Student: The target is an SRPBCC family protein from Pseudomonadota, possibly a single domain of it.

Target sequence: MALFETAARFDAPAPLVWSYVSWDGMPKLVEGGFFTSADFPAGPEIRPGALRRLSTPDGSFTERLEDYRAADFTYRYRMVDTGPFPLTDYEGIVAVTPAGSGCCLKFGHSATLIGLSAAEWETGWLAIEASVFDFIRRQTGG

Starting binder: MSPYEELRKELEEIKKEYPEEWEELKWPIKFFDRIIEYFKERIEETDDEEEKEYYSKLIEAAYRFMIKLAKKQIELLKKEKK

Tutor: Every structure and binding effect here is predicted by computation, and none is an experimental measurement.

Student: For the first step, can you help me understand how mutating the binder's lysine 30 to isoleucine and phenylalanine 31 to arginine affects recognition?

Tutor: Both sit early in binder helix 3, with their backbones hydrogen-bonded to the target's Asp58. Lys30 lies against target Pro57 and Asp58, and Phe31 against Phe34, Phe35, Thr56 and Ile128. Predicted recognition suffers greatly, and the variant has no reliable placement. Arginine in such an oily spot may be costly, but the mutations cannot be separated. The starting design remains the parent, our best so far.

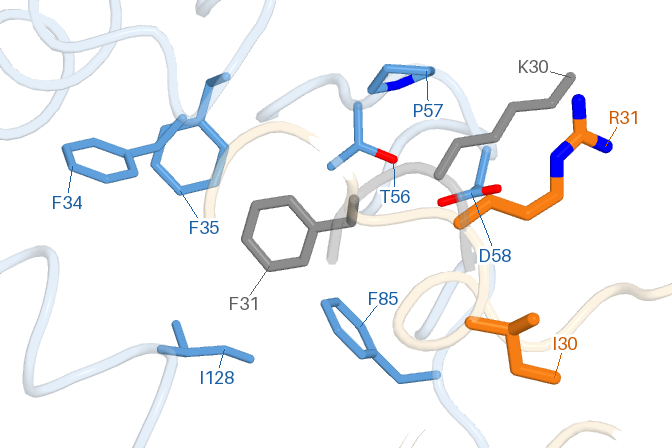
Lysine 30 to isoleucine and phenylalanine 31 to arginine, overlaid on the parent's pose near target Phe34, Asp58 and Ile128, with old side chains gray, new ones orange and target residues blue. Each close-up shows one of several predicted models, with close polar atoms joined by dashes; only those that persist from model to model count as bonds in the text.

Student: True or false: proline 28 to aspartate, with tyrosine 55 to isoleucine, strengthens binding.

Tutor: Pro28, in a binder loop, rests on target Pro84 and Phe85, while Tyr55, in helix 4, hydrogen-bonds to target Asp134 and Arg138. The prediction says false: binding gets much weaker. Asp28 keeps only Pro84, and Ile55, lacking a hydroxyl, makes no lasting contact. Either loss could be responsible.

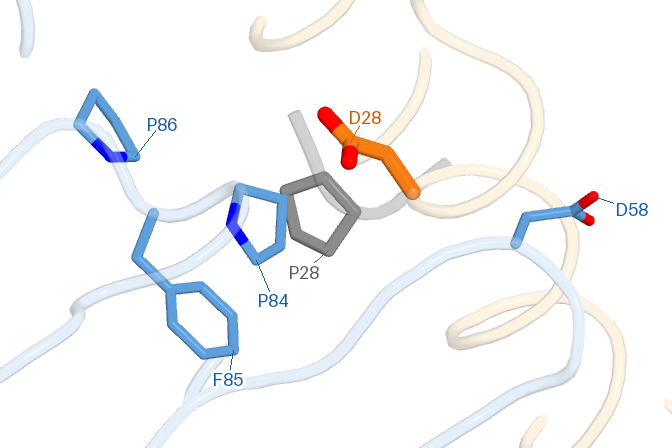
Proline 28 to aspartate, beside target Pro84, Phe85 and Pro86.

Student: With phenylalanine 32 to methionine, is binding tightened or loosened?

Tutor: Phe32, in helix 3, covers Gly124 and Ile128 on a target helix. Binding is tightened, by the look of the prediction. Met32 keeps only Ile128, so the contacts don't explain the gain, though a flexible side chain may fit more easily than a rigid ring. This becomes the parent.

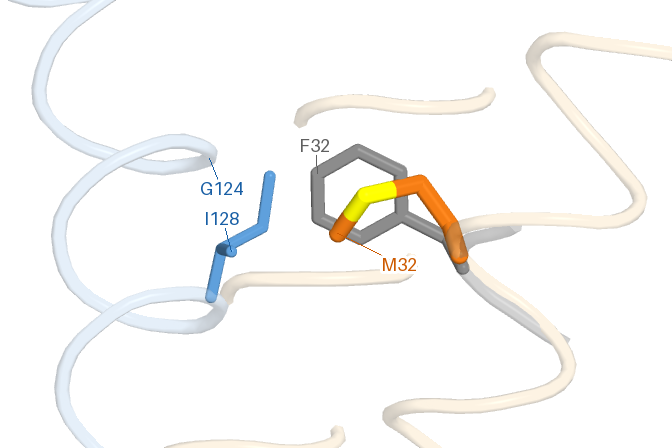
Phenylalanine 32 to methionine, beside target Gly124 and Ile128.

Student: I'm tempted to drop tryptophan 27 to valine, paired with isoleucine 35 to valine. Would I miss a better binder?

Tutor: The loop residue Trp27 touches target Asp58, Gly59 and Pro84, and Ile35 in helix 3 touches target Phe34, Ile128 and Ser131. Yes, keep it; it is predicted to bind better. Val27 only grazes the target and Val35 retains Ile128, while the binder's Lys26 now packs against Pro84 and hydrogen-bonds to Thr82 and the Gly83 backbone. Less bulk may let the loop settle, though neither mutation alone can be credited. Both carry forward.

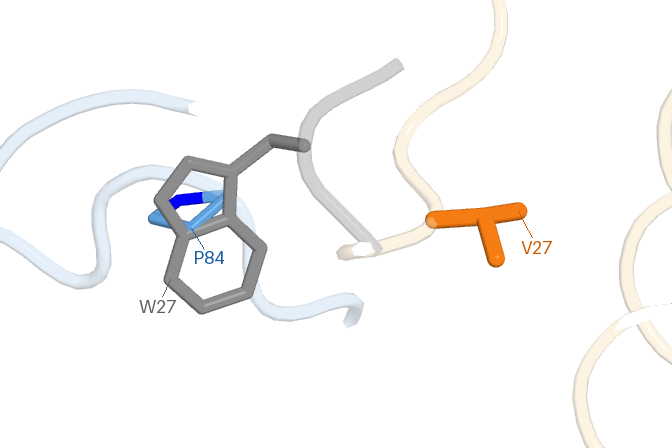
Tryptophan 27 to valine near target Pro84, with the old binder overlaid on the new pose.

Student: Summarise the consequence of proline 28 to methionine with arginine 42 to threonine.

Tutor: Pro28 still rests on Pro84 and Phe85, and Arg42, in helix 3, lies against the target's like-charged Arg138. Predicted binding is sharply reduced. Thr42 hydrogen-bonds to Arg138, which sounds favorable, but Met28 keeps only Phe85, and Lys26 loses its hold on that target loop. I suspect the missing proline, though this pair cannot establish it.

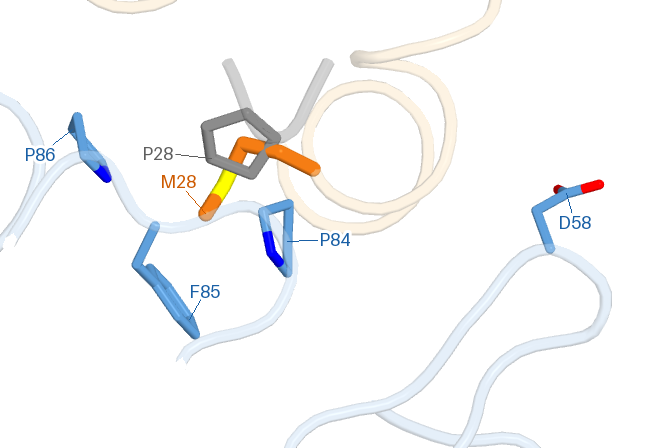
Proline 28 to methionine, beside target Pro84, Phe85 and Pro86.

Student: How does proline 28 to glycine, alone, affect recognition of that Pro84 and Phe85 patch?

Tutor: Predicted recognition suffers badly. Gly28 hardly reaches either residue, and Lys26 again loses its hydrogen bonds. Proline probably supplies both a compact nonpolar surface and a stiff backbone, a combination that aspartate, methionine and glycine all lack.

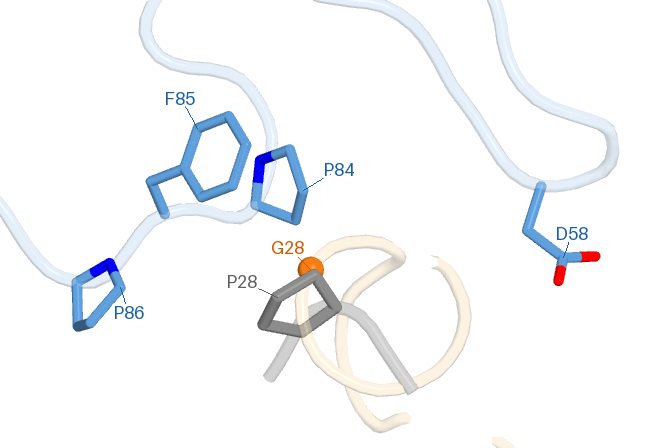
Proline 28 to glycine, beside target Pro84, Phe85 and Pro86.

Student: True or false: phenylalanine 31 to glycine strengthens binding.

Tutor: In this parent the ring touches target Phe34, Phe35, Thr56, Phe85 and Ile128. False; predicted binding is essentially unchanged. Gly31 keeps the backbone hydrogen bond to Asp58, and the binder's Pro28 and Met32 now pack against Phe34, perhaps making up for the ring. The parent keeps its phenylalanine.

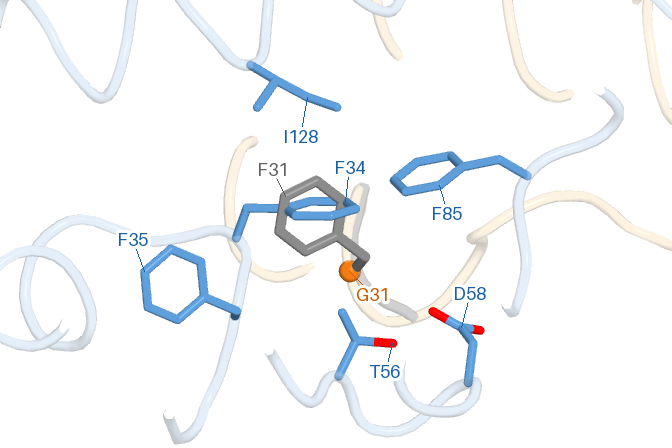
Phenylalanine 31 to glycine, among target Phe34, Phe35, Thr56 and Ile128.

Student: With phenylalanine 31 to histidine and phenylalanine 39 to asparagine, is binding tightened or loosened?

Tutor: Phe31 occupies that same pocket, and Phe39, further along helix 3, lies on target Ala130 and Ser131. Greatly loosened, according to the prediction. His31 keeps Thr56 and Ile128 and hydrogen-bonds to the Phe34 backbone, while Asn39 trades its packing for a hydrogen bond to Ser131. These bonds may not repay the lost nonpolar cover.

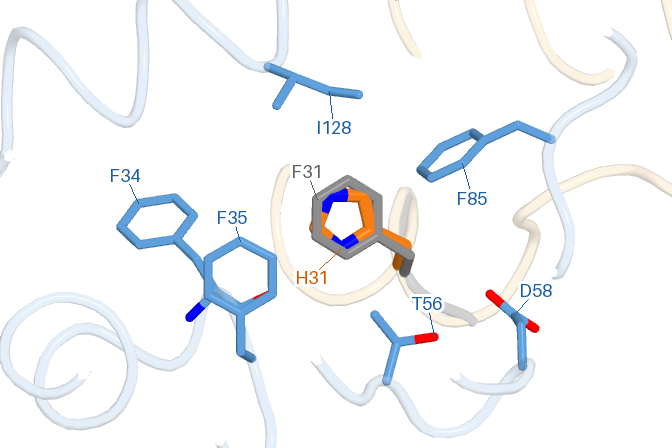
Phenylalanine 31 to histidine, among target Phe34, Thr56 and Ile128.

Student: Would I miss a better binder by dropping phenylalanine 65 to asparagine with leucine 69 to serine?

Tutor: Both are in helix 4, with Phe65 against target Glu120, Trp121 and Gly124, and Leu69 against Pro86 and Leu116. No, drop it; predicted binding declines steeply. Asn65 hydrogen-bonds to the Glu120 backbone but loses Trp121, and Ser69 loses Pro86. Small polar groups probably cover this hydrophobic patch poorly.

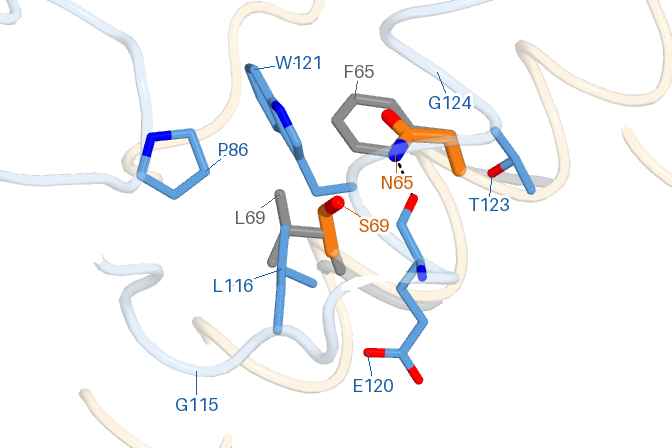
Phenylalanine 65 to asparagine and leucine 69 to serine, near target Pro86, Leu116, Glu120 and Trp121.

Student: Sum up the effect of lysine 30 to valine with methionine 32 to valine.

Tutor: Lys30 contacts target Pro57 and Asp58, and Met32 contacts Ile128. Computed binding is much reduced. Val30 keeps the same partners but brings no positive charge to Asp58, and Val32 scarcely reaches Ile128. Valine also favors helices less than either original residue, so both mutations may contribute.

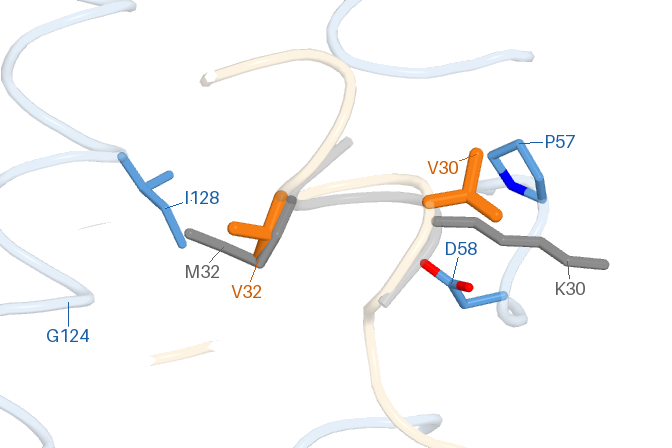
Lysine 30 to valine and methionine 32 to valine, near target Pro57, Asp58 and Ile128.

Student: Help me understand what phenylalanine 31 to asparagine does to recognition, given the ring's place among Phe34, Phe35 and Ile128.

Tutor: Recognition is predicted to suffer greatly. Asn31 keeps only Thr56 and the backbone bond to Asp58. Since glycine is tolerated, losing the ring cannot be the whole reason. More likely, the amide sits poorly in nonpolar surroundings and keeps neighboring residues from filling in.

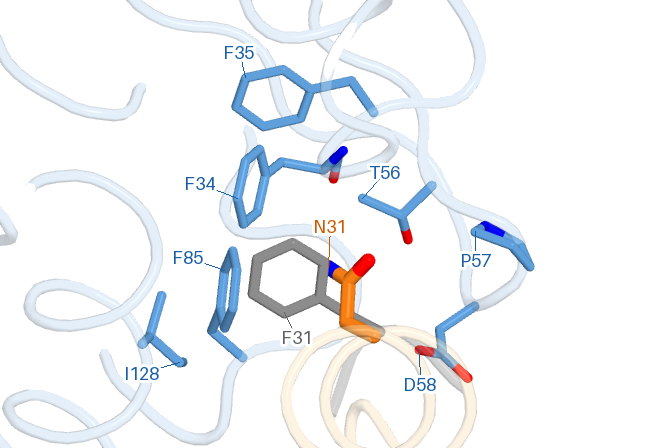
Phenylalanine 31 to asparagine, among target Phe34, Phe35, Thr56 and Ile128.

Student: True or false: phenylalanine 31 to histidine, with leucine 69 to glycine, strengthens binding.

Tutor: The parent has Phe31 in its pocket and Leu69 on target Pro86 and Leu116. False; modelled binding hardly changes, and the parent stays. His31 packs against Phe34, Thr56 and Ile128, perhaps standing in as a ring, while Gly69 just brushes Leu116. That both are tolerated here casts suspicion on Asn39 and Asn65 in the earlier pairs, although neither is isolated.

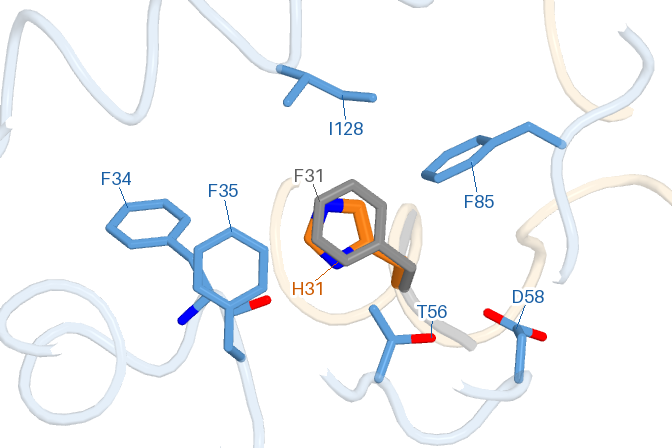
Phenylalanine 31 to histidine, beside target Phe34, Phe35, Thr56 and Ile128.

Student: Do serine 2 to proline and lysine 72 to methionine tighten or loosen binding?

Tutor: Ser2, at the binder's tip, has no lasting target contact, and Lys72, in helix 4, forms a salt bridge with target Glu120. They tighten it, going by the prediction. Pro2 stays clear of the target, while Met72 packs against Pro86, Gly115 and Leu116. Covering these loop residues may be worth more than the salt bridge. The Lys26 contacts with Thr82, Gly83 and Pro84 disappear, so they seem dispensable. Both mutations enter the parent.

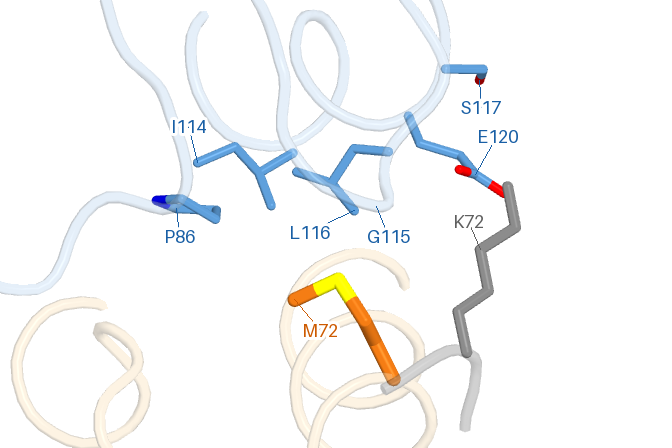
Lysine 72 to methionine, near target Pro86, Gly115, Leu116 and Glu120.

Student: In this parent Phe31 touches target Phe34, Phe35, Thr56 and Ile128. If I drop phenylalanine 31 to glycine from the panel, do I miss a better binder?

Tutor: No, it is expected to bind about the same. Again the backbone bond to Asp58 survives, and Pro28 and Met32 reach Phe34, apparently compensating. Phe31 stays.

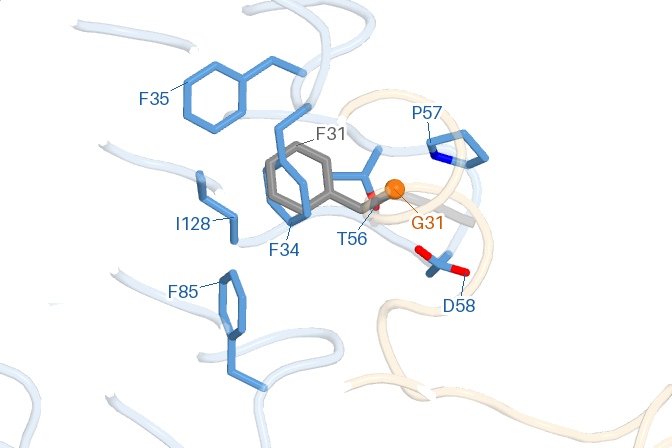
Phenylalanine 31 to glycine, near target Phe34, Thr56, Asp58 and Ile128.

Student: Summarise the consequence of methionine 72 to alanine, at the position covering Pro86, Gly115 and Leu116.

Tutor: Predicted binding is reduced. Ala72 reaches only Gly115, and the binder's Lys68 loses its packing against Leu116 and Glu120. This supports the idea that a long nonpolar side chain helps here, so Met72 stays.

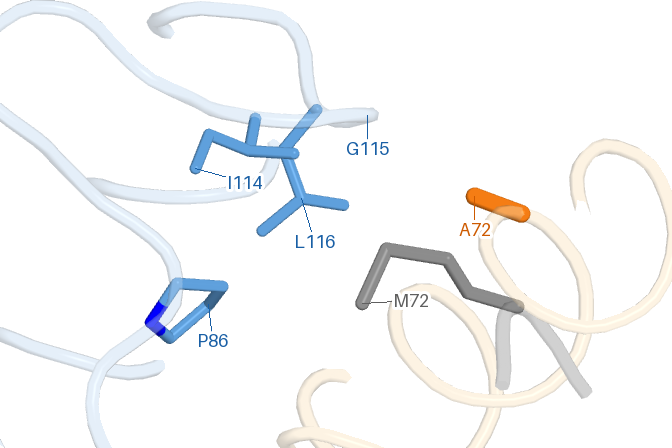
Methionine 72 to alanine, near target Pro86, Gly115 and Leu116.

Student: What happens to recognition with phenylalanine 31 to glycine plus leucine 58 to tyrosine?

Tutor: Phe31 sits as before, and the binder's Leu58, in helix 4, touches target Ala130. Predicted recognition looks essentially the same. Gly31 keeps its backbone bond, and Tyr58 spreads across Leu126, Ala127 and Ala130. Since Gly31 alone is neutral, the wider contact seems to add little, and neither mutation is kept.

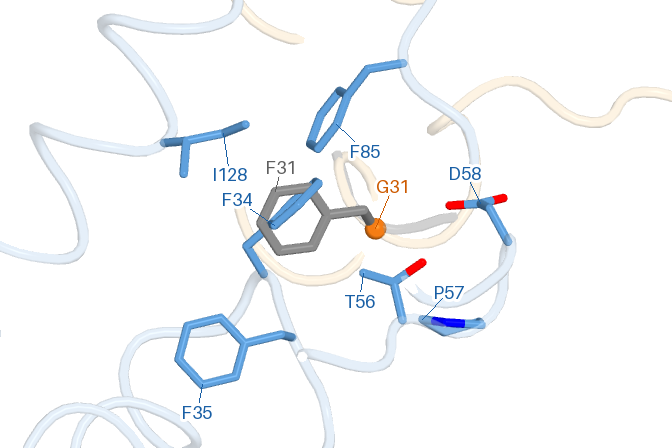
Phenylalanine 31 to glycine, among target Phe34, Phe35, Thr56 and Ile128.

Student: True or false: phenylalanine 31 to glycine, with glutamine 73 to glutamate, strengthens binding.

Tutor: Phe31 fills its usual pocket, whereas Gln73, in helix 4, has no stable target contact. False; computed binding is about level, so the parent stands. Pro28 and Met32 again meet Phe34, and Glu73 stays off the target, which probably explains why its charge matters little.

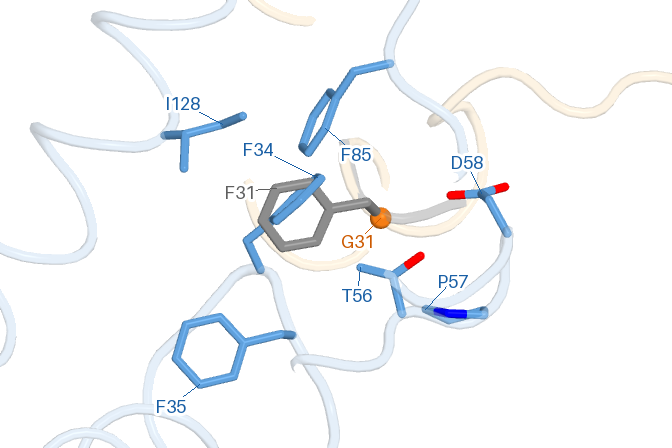
Phenylalanine 31 to glycine, near target Phe34, Phe35, Asp58 and Ile128.

Student: With alanine 61 to leucine, is binding tightened or loosened?

Tutor: Ala61, in helix 4, only skims target Thr123 and Ala127. Seemingly neither, in the prediction. Leu61 packs against Thr123, so there appears to be room but little reward. Alanine stays.

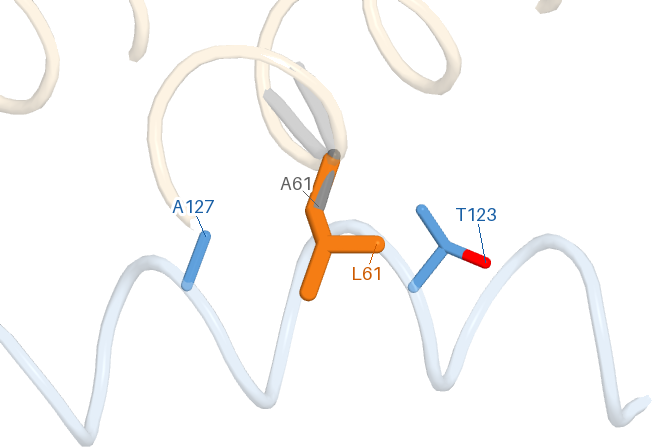
Alanine 61 to leucine, beside target Thr123 and Ala127.

Student: I'm tempted to drop tyrosine 54 to glycine with alanine 62 to lysine. Would that mean missing a better binder?

Tutor: Both lie in helix 4, Tyr54 lightly touching target Ala130 and Ala62 lightly touching Ala127. No, drop it; predicted binding falls steeply, and no dependable pose emerges. Glycine might destabilise the helix, or lysine might crowd the target, but there are no contacts to judge by.

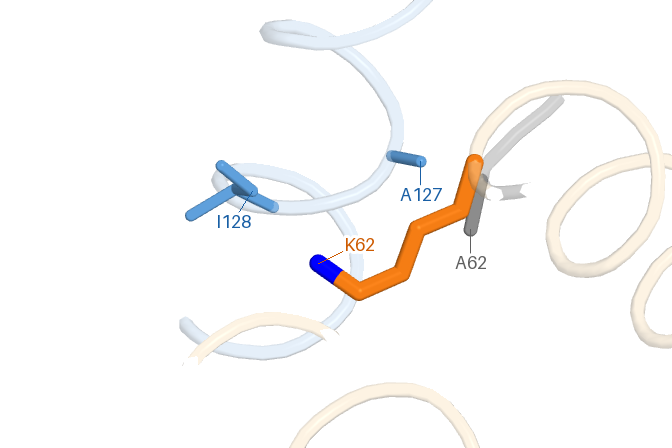
Alanine 62 to lysine, near target Ala127 and Ile128.

Student: Which design is best overall?

Tutor: The one combining serine 2 to proline, tryptophan 27 to valine, phenylalanine 32 to methionine, isoleucine 35 to valine and lysine 72 to methionine. It is predicted to bind far better than the start, with a confidently modelled interface.

Final binder: MPPYEELRKELEEIKKEYPEEWEELKVPIKFMDRVIEYFKERIEETDDEEEKEYYSKLIEAAYRFMIKLAKMQIELLKKEKK

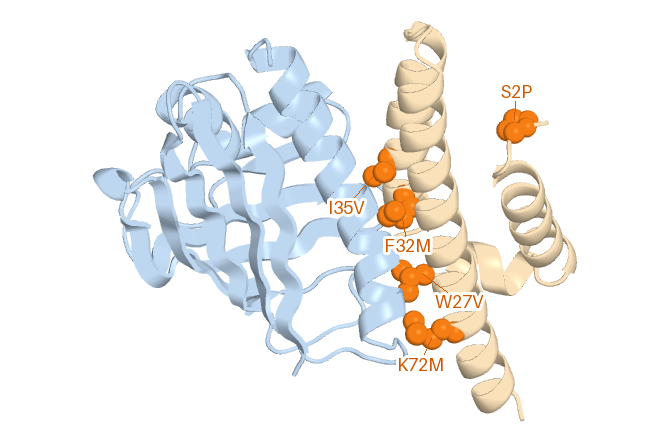
The whole final complex, with the target pale blue, the binder pale orange and side chains that differ from the start shown as orange spheres.

Student: So what does this target want from a binder?

Tutor: The predictions favor proline at binder position 28 against target Pro84 and Phe85, followed by a helix whose backbone at 29 to 31 hydrogen-bonds to Asp58. They favor methionine at 32 against Ile128, the smaller valines at 27 and 35 as a pair, and a long nonpolar side chain at 72 over Pro86 and Leu116. Position 31 accepts phenylalanine, glycine or, in one pairing, histidine.

The binder's Phe39 and Phe65 look worth keeping as nonpolar cover on the target helix, as do Lys30 and the hydrogen-bonding Tyr55, although each changes only alongside another mutation. Tyr38 bonding to Asp134, and the salt bridges from Glu45 to Arg138 and Lys68 to Glu120, are present but untested.

The predictions argue against replacing Pro28, putting asparagine at 31, shortening Met72, swapping the aromatics at 39 and 65 for small polar residues, or combining glycine at 54 with lysine at 62. Extra bulk at 58 or 61 adds contact with no predicted gain.